The target was a protein from Candidatus Beckwithbacteria containing a ribosomal RNA adenine methylase transferase N-terminal domain, and the binder was a 73-residue minibinder.

Target sequence: MRKSILYNQNFFKDQRLVELIVRRLNIGPNDFVYEIGPGRGMITRELAKTAGKVVAVEIDPRLCLHLQVEFTANPQVKIINADWLNYRVPESNYKVFANIPFNLTAKIVNRLVTDRKFMEAFLVV

Starting binder: MSELLKELSKKSGIIVLGRPKVGDKEYKKIIAKFAKKLRKVREERIKEGEKKLPRITILPKSEELEELFKKKQ

A model of the two together, with the target as the first chain:
Amino acid sequence: MRKSILYNQNFFKDQRLVELIVRRLNIGPNDFVYEIGPGRGMITRELAKTAGKVVAVEIDPRLCLHLQVEFTANPQVKIINADWLNYRVPESNYKVFANIPFNLTAKIVNRLVTDRKFMEAFLVV
Amino acid sequence: MSELLKELSKKSGIIVLGRPKVGDKEYKKIIAKFAKKLRKVREERIKEGEKKLPRITILPKSEELEELFKKKQ
């Protein structure tokens, strides 16, 4: 079982509830959001409705391709096949949503807090 | 214990939603490390005059998070 599939073992079941969840996050139309581990794209779909720009970083190339096809008509959404820990963030200020295994969360937090462009993260743990 | 979490959130910029697992010492240790590290970063930026300080919100697993939002319906 590939690591990207394991990332998505903790997936959301109800898209309507995901919409409500994302609306309560501090994310709005002026925000640039990185999503780490988008999985099946349930959070990605709602971020596309609320954020100004979304960059979803997916390490699994097959999941990445499926998401790229799904979001072809959404110019504010970019799906990138990369390991986020090696990905250089070019944008000025940004927020993060991540739904990833707990043991990887520490590495992500360490990188985020050392980056002056980092504003806020929402981490599923 | 809720008051302690509120105080840590004010200083560290860490917000934890839902309940930590009972008896999960590793979970609590990691959250405390995040809070300590983020607090130091926030304090440094305050000294530099920065007004927008970094924050981290820890969300529970997807099932628990969905349940929390069901009761707001």

The site had three parts. Binder helix 2 lay along the target from F102 to R116. Binder strand 2 paired with the target's C-terminal strand, making backbone hydrogen bonds from M119 to V125. Binder helix 3 covered a patch around target L17, L20, I21 and R24.

All structures and changes in binding here were computed, not measured. Each candidate was made from the best design so far, the current lead, and compared with it.

## Candidate 1: F34V+F69Y

Binder F34, in helix 2, rested on target T105, A106 and V109, and F69, in helix 3, on L20, I21 and R24. With F34V+F69Y, the predicted complex was about as tight as before, so the starting design remained the lead.

V34 reached only V109, while Y69 lay against L17 and L20. Binder I30 picked up target T105, perhaps offsetting the smaller side chain at 34.

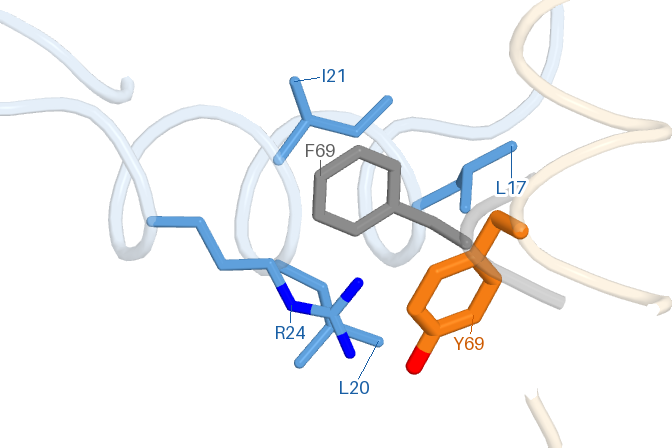
F69Y beside target L17, L20, I21 and R24, with the old side chain gray, the new one orange and target residues blue. In every panel, a dashed line is a polar contact in that particular model; the discussion ignores those that don't recur across predictions.

## Candidate 2: E44R+E66T

Binder E44, in helix 2, had no stable partner. E66, in helix 3, touched target F12, K13 and L17 and hydrogen-bonded to the K13 and D14 backbone. E44R+E66T was expected to leave the binder about equally potent and was not kept.

R44 also found no partner, and T66 retained only L17, suggesting that the glutamate's hydrogen bonds had contributed little.

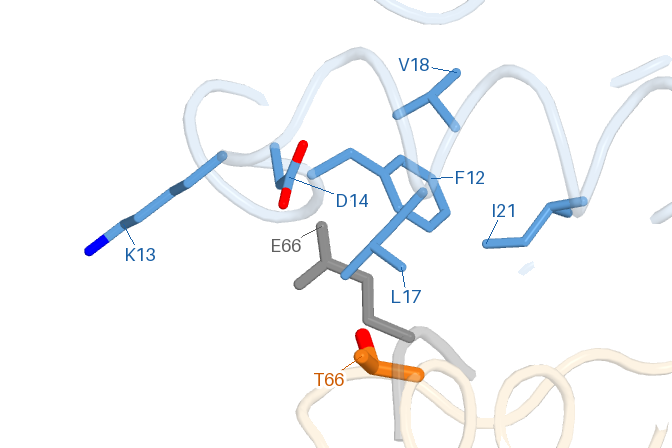
E66T with target F12, K13, D14 and L17.

## Candidate 3: P60I+K72L

Binder P60, in strand 2, grazed target V124 and V125, while K72, in helix 3, sat near the likewise positive R24. Under P60I+K72L, predicted binding was better, and this became the current lead.

I60 settled against V125, the L72 backbone hydrogen-bonded to R24, and binder K61 moved from target N10 to N8 and F11. Relief of charge repulsion could explain the gain, as could a β-branched residue suiting the strand better than proline.

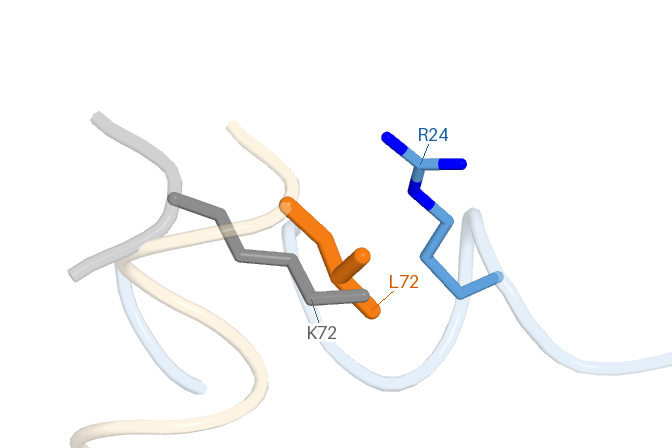
K72L beside target R24.

## Candidate 4: R45Y+S62L

Binder R45, in helix 2, lay against target R116 and hydrogen-bonded to the V113 backbone. Loop residue S62 bonded through its backbone to target Y7. The prediction for R45Y+S62L was a far worse binder, and the lead stood.

Y45 bonded to the R116 backbone instead, L62 only brushed F11, and binder K37 and L38 came off V113. A loosened helix 2 or the lost Y7 bond may have outweighed removing a like-charge pair.

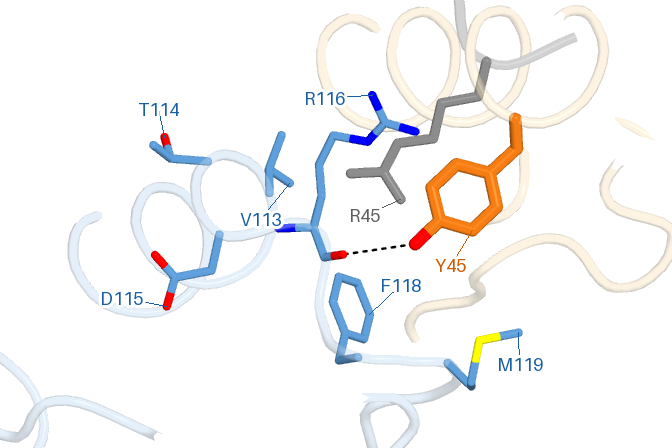
R45Y with target V113, D115, R116 and F118.

## Candidate 5: I30L+F34V

In helix 2, binder I30 touched target F102, and F34, one turn along, covered T105, A106 and V109. The complex bearing I30L+F34V was predicted to be tighter, and both replacements were carried forward into the current lead.

L30 spread over F102, T105 and A106, V34 held V109, and binder E26 reached F102. Since F34V had brought no gain alongside F69Y, the two side chains may have been complementary, with leucine filling space the ring had vacated.

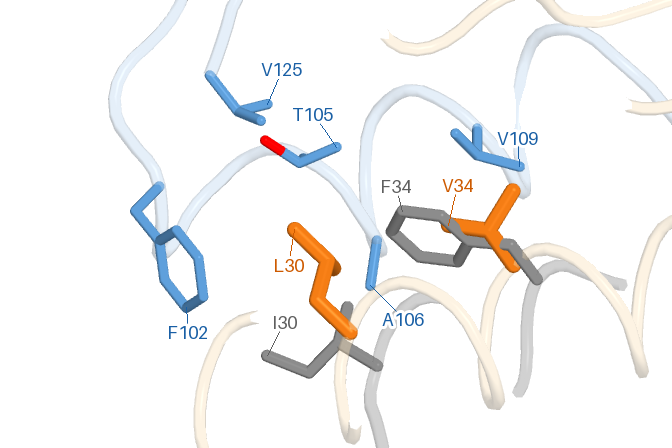
I30L+F34V with target F102, T105, A106 and V109.

## Candidate 6: K37Q+F69W

Binder K37, in helix 2, leaned on target V113, and F69 on L20, I21 and R24. K37Q+F69W was expected to make the binder less potent and was dropped.

Q37 made only glancing contacts, and W69 lay against K13 and R16 instead. The indole may have been too large for the original patch, though losing the lysine's packing could also have mattered.

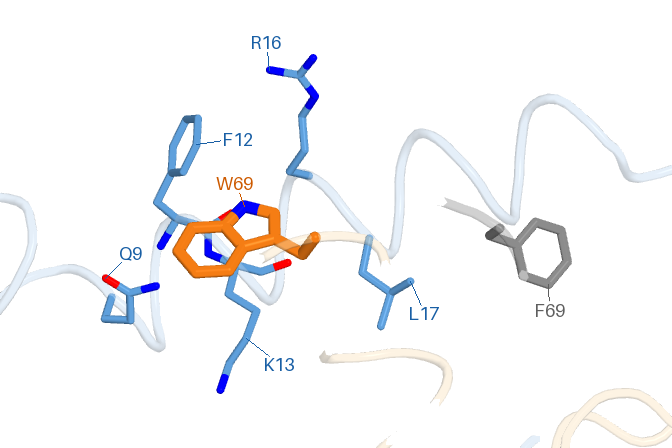
F69W near target F12, K13, R16 and L17, with the old binder laid onto the new pose.

## Candidate 7: Y27R+K61A

Binder Y27, in helix 2, touched target F102 and V125. Loop residue K61 contacted N8, F11, V124 and V125 and paired with the V125 backbone. Under Y27R+K61A, modelled binding was essentially unaffected, leaving the lead in place.

R27 kept both contacts and hydrogen-bonded to the V125 backbone. A61 preserved the main-chain pairing, touched F11 and bonded to Y7, which may have made up for the missing lysine side chain.

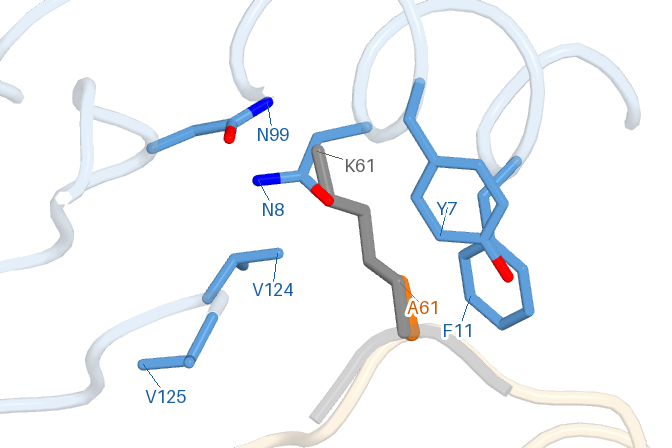
K61A with target Y7, N8, F11, V124 and V125.

## Candidate 8: Y27R+I60F

Binder Y27, on target F102 and V125, was now replaced together with I60, which only skimmed V125 in this lead. Y27R+I60F came out as a far worse binder in the prediction and was discarded.

The binder shifted on the target. F60 pressed on V125, R27 kept only F102, and binder I56 and K61 lost V109 and F11, respectively. The earlier tolerance of Y27R cast suspicion on the bulky ring at 60, although I60F was never tried alone.

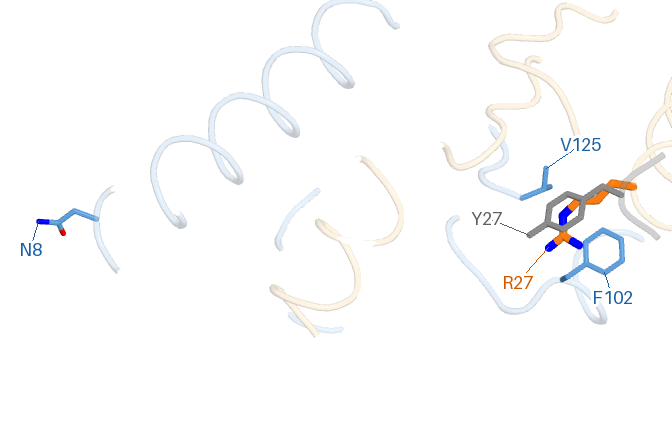
Y27R with target N8, F102 and V125.

## Candidate 9: K6I+K33E

Binder K6, in helix 1, had no lasting target contact, and K33, in helix 2, scarcely reached A106. The computed complex with K6I+K33E was about as tight as with the current lead, which stayed.

Neither new residue engaged any further, so both positions seemed peripheral. A hydrogen bond appeared between binder K37 and target N110 without evident benefit.

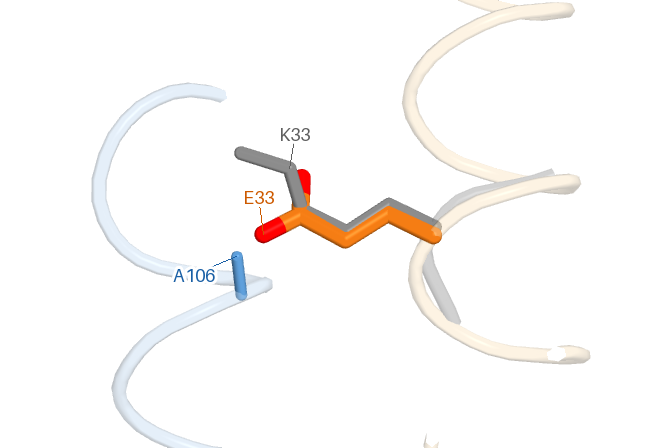
K33E beside target A106.

## Candidate 10: L30M+L72M

Binder L30 covered target F102, T105 and A106, and the L72 backbone bonded to R24. L30M+L72M was predicted to leave potency about the same and was not adopted.

M30 traded A106 for V125, while M72 kept the bond and added packing against R24. Methionine apparently did much the same hydrophobic job as leucine.

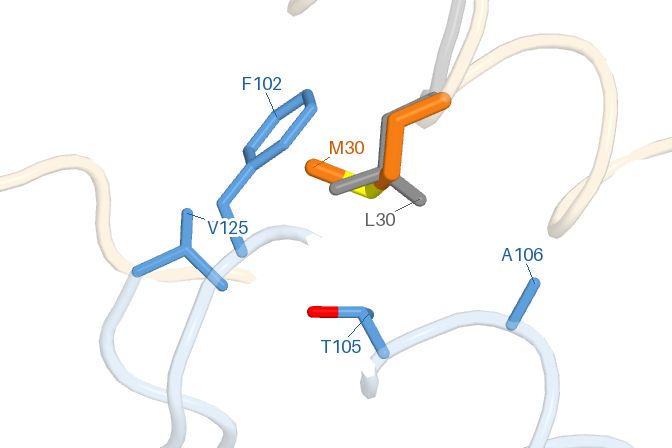
L30M with target F102, T105, A106 and V125.

## Candidate 11: V34R+T57V

Binder V34 sat on target V109. T57, in strand 2, paired with the A121 and L123 backbone and touched F122. Under V34R+T57V, predicted binding was worse, so the lead was retained.

V57 reproduced the threonine's contacts. R34 kept V109 and hydrogen-bonded to N110, but binder E26 and L30 lost F102, and L30 also lost T105. A long, charged side chain may have disrupted the neighbouring hydrophobic packing.

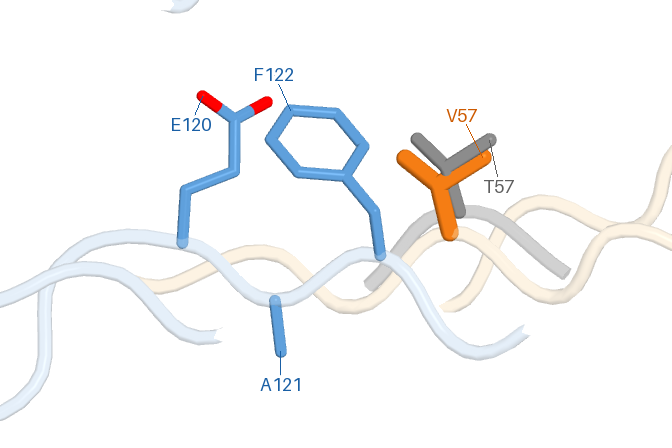
T57V with target E120, A121 and F122.

## Candidate 12: S2P+L5K

Binder S2 and L5, both in helix 1, made no persistent contact with the target. The prediction for S2P+L5K was a neutral change, and it was not carried forward.

P2 and K5 stayed off the interface too, which probably explained the indifference.

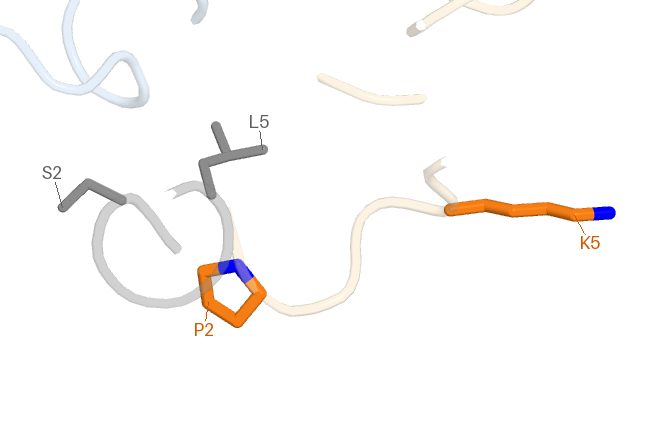
S2P+L5K, with the old binder laid onto the new pose and no target residue close enough to draw.

## Candidate 13: I60P+L72K

This pair restored two starting residues, replacing binder I60, in light contact with target V125, and L72, backbone-bonded to R24. The complex bearing I60P+L72K was predicted to be looser, and the lead held.

P60 just reached V124, K72 again put positive charge near R24, and binder K61 and L65 lost F11. This supported the reading of candidate 3, still without separating the two positions.

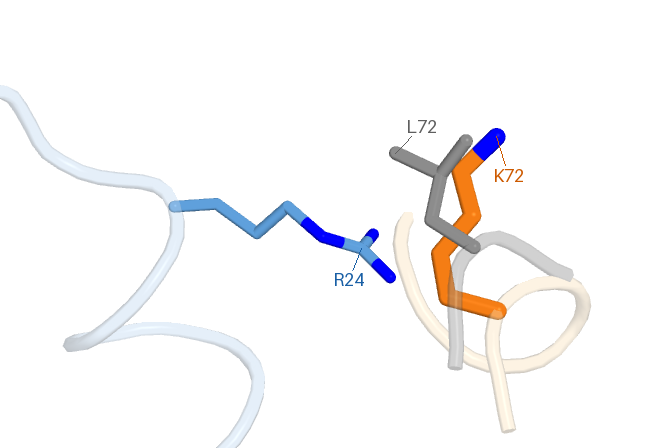
L72K beside target R24.

## Candidate 14: R45E+F69L

Binder R45 bonded to the target's V113 backbone beside R116, and F69 covered L20, I21 and R24. R45E+F69L was expected to make the binder far less potent and was set aside.

E45 formed a salt bridge with R116 but lost the backbone bond, L69 had no stable contact, and the binder changed position. Either loss may have cost more than the new charge pair returned.

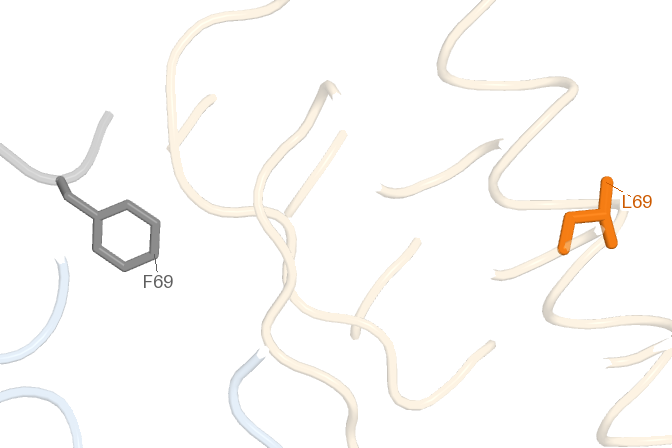
F69L, with the old binder laid onto the new pose and no target residue close enough to draw.

## Candidate 15: F69V+L72W

Both replacements fell in helix 3, where binder F69 touched target L20, I21 and R24 and L72 bonded to R24. Under F69V+L72W, computed binding was about unchanged, and so the lead stayed.

V69 contacted L17, L20 and I21, while W72 kept the backbone bond and lay against R24. A ring at 69 thus seemed dispensable here, perhaps because tryptophan took over the R24 packing.

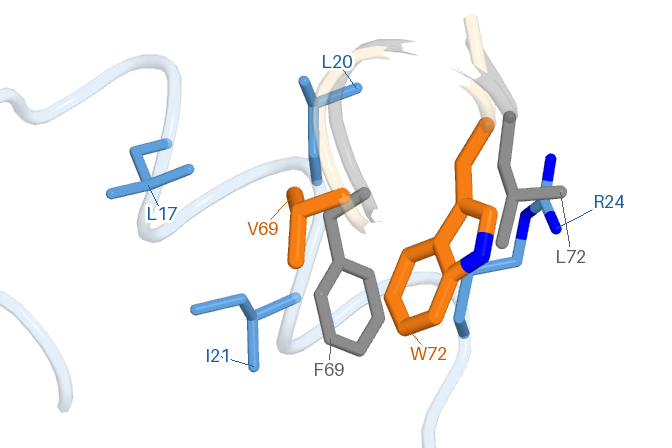
F69V+L72W with target L17, L20, I21 and R24.

## Candidate 16: L38M+E66D

Binder L38, in helix 2, grazed target V113, while E66 now hydrogen-bonded to Y7 and touched L17. L38M+E66D was modelled as a worse binder and was not kept.

M38 made fuller contact with V113, but D66 held only L17. Binder F69 lost L20, and E50 its salt bridge to R116. Aspartate may have been too short to reach Y7, though the earlier tolerance of threonine at 66 left that explanation uncertain.

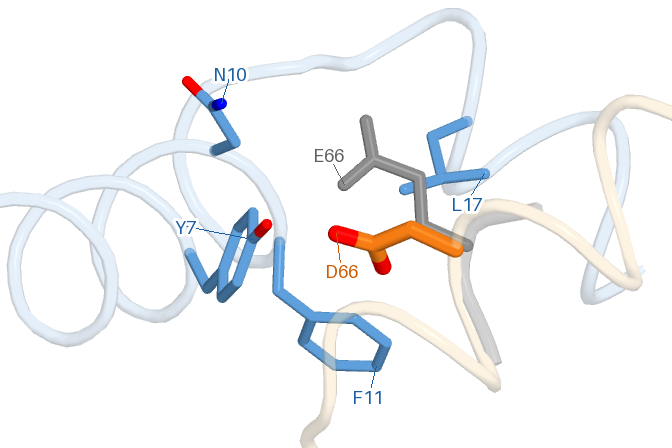
E66D with target Y7, N10, F11 and L17.

## Candidate 17: E26N+P54D

Binder E26, in helix 2, touched target F102, and P54, in the loop before strand 2, rested on F118. With E26N+P54D, the predicted complex was far looser, and the lead was unchanged.

Both new residues kept those partners, but binder R45 lost its bond to V113 and E50 its salt bridge to R116. Replacing a rigid proline with a charge beside an aromatic ring plausibly unsettled this corner, although E26N could have contributed.

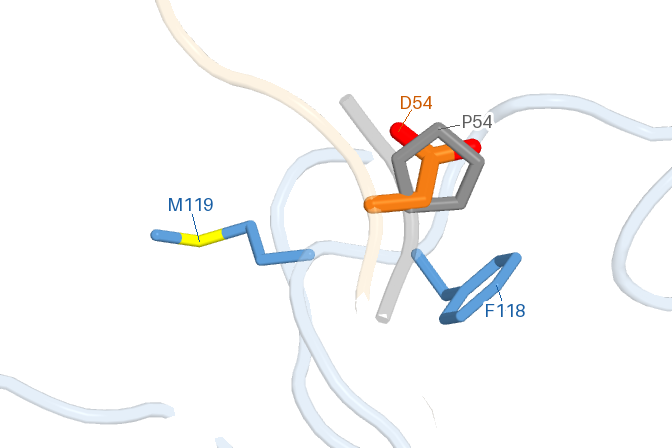
P54D with target F118 and M119.

## Candidate 18: E26F+K37Y

Binder E26 lay on target F102, and K37 on V113. E26F+K37Y was expected to leave the binder about equally potent and did not displace the lead.

F26 stayed on F102, while Y37 moved to A106 and N110. The rings apparently exchanged existing contacts for others of similar worth.

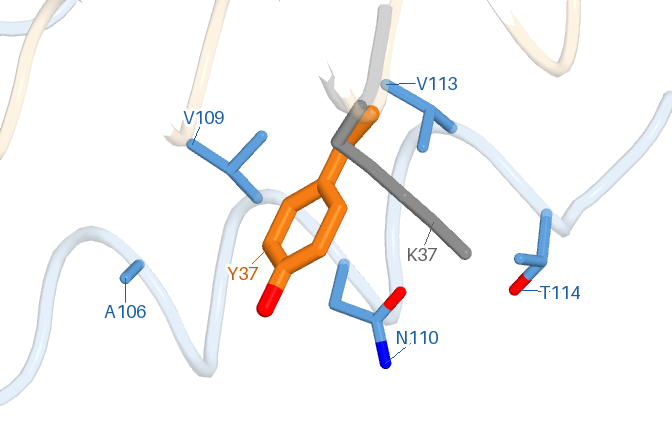
K37Y with target A106, V109, N110 and V113.

## The final design and what the target wants

The best design was candidate 5, carrying I30L+F34V+P60I+K72L, and it was predicted to bind far better than the start.

Final binder: MSELLKELSKKSGIIVLGRPKVGDKEYKKLIAKVAKKLRKVREERIKEGEKKLPRITILIKSEELEELFKKLQ

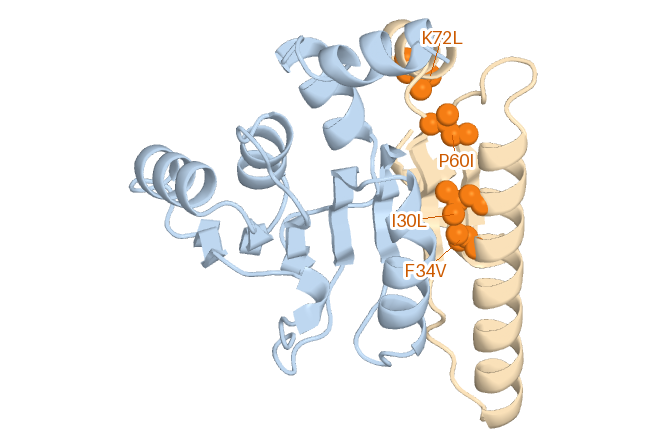
The whole final complex, with the target pale blue, the binder pale orange and side chains that differ from the start as orange spheres.

Along helix 2, the predictions favored fitted hydrophobic packing against target F102, T105, A106 and V109, with leucine or methionine at binder position 30 and a compact valine at 34. Further along, they favored keeping binder R45 bonded to the V113 backbone, acidic E48 and E50 beside R116, and P54 on F118. Every candidate that replaced R45 or P54 was predicted to be far worse, though each carried a second replacement.

In the middle, binder residues 55, 57, 59 and 61 carried the backbone pairing with the target strand. Isoleucine at 60 was favored together with an uncharged residue at 72, next to target R24. Position 69 appeared to need a side chain that stayed on the patch around target L20, as phenylalanine, tyrosine and valine did and tryptophan and leucine did not.

With the caution that replacements always came in pairs, the predictions argued against arginine at 34, proline or phenylalanine at 60, leucine at 62, aspartate at 66 and lysine at 72. They favored keeping all three parts of the site seated over gaining a single hydrogen bond or salt bridge.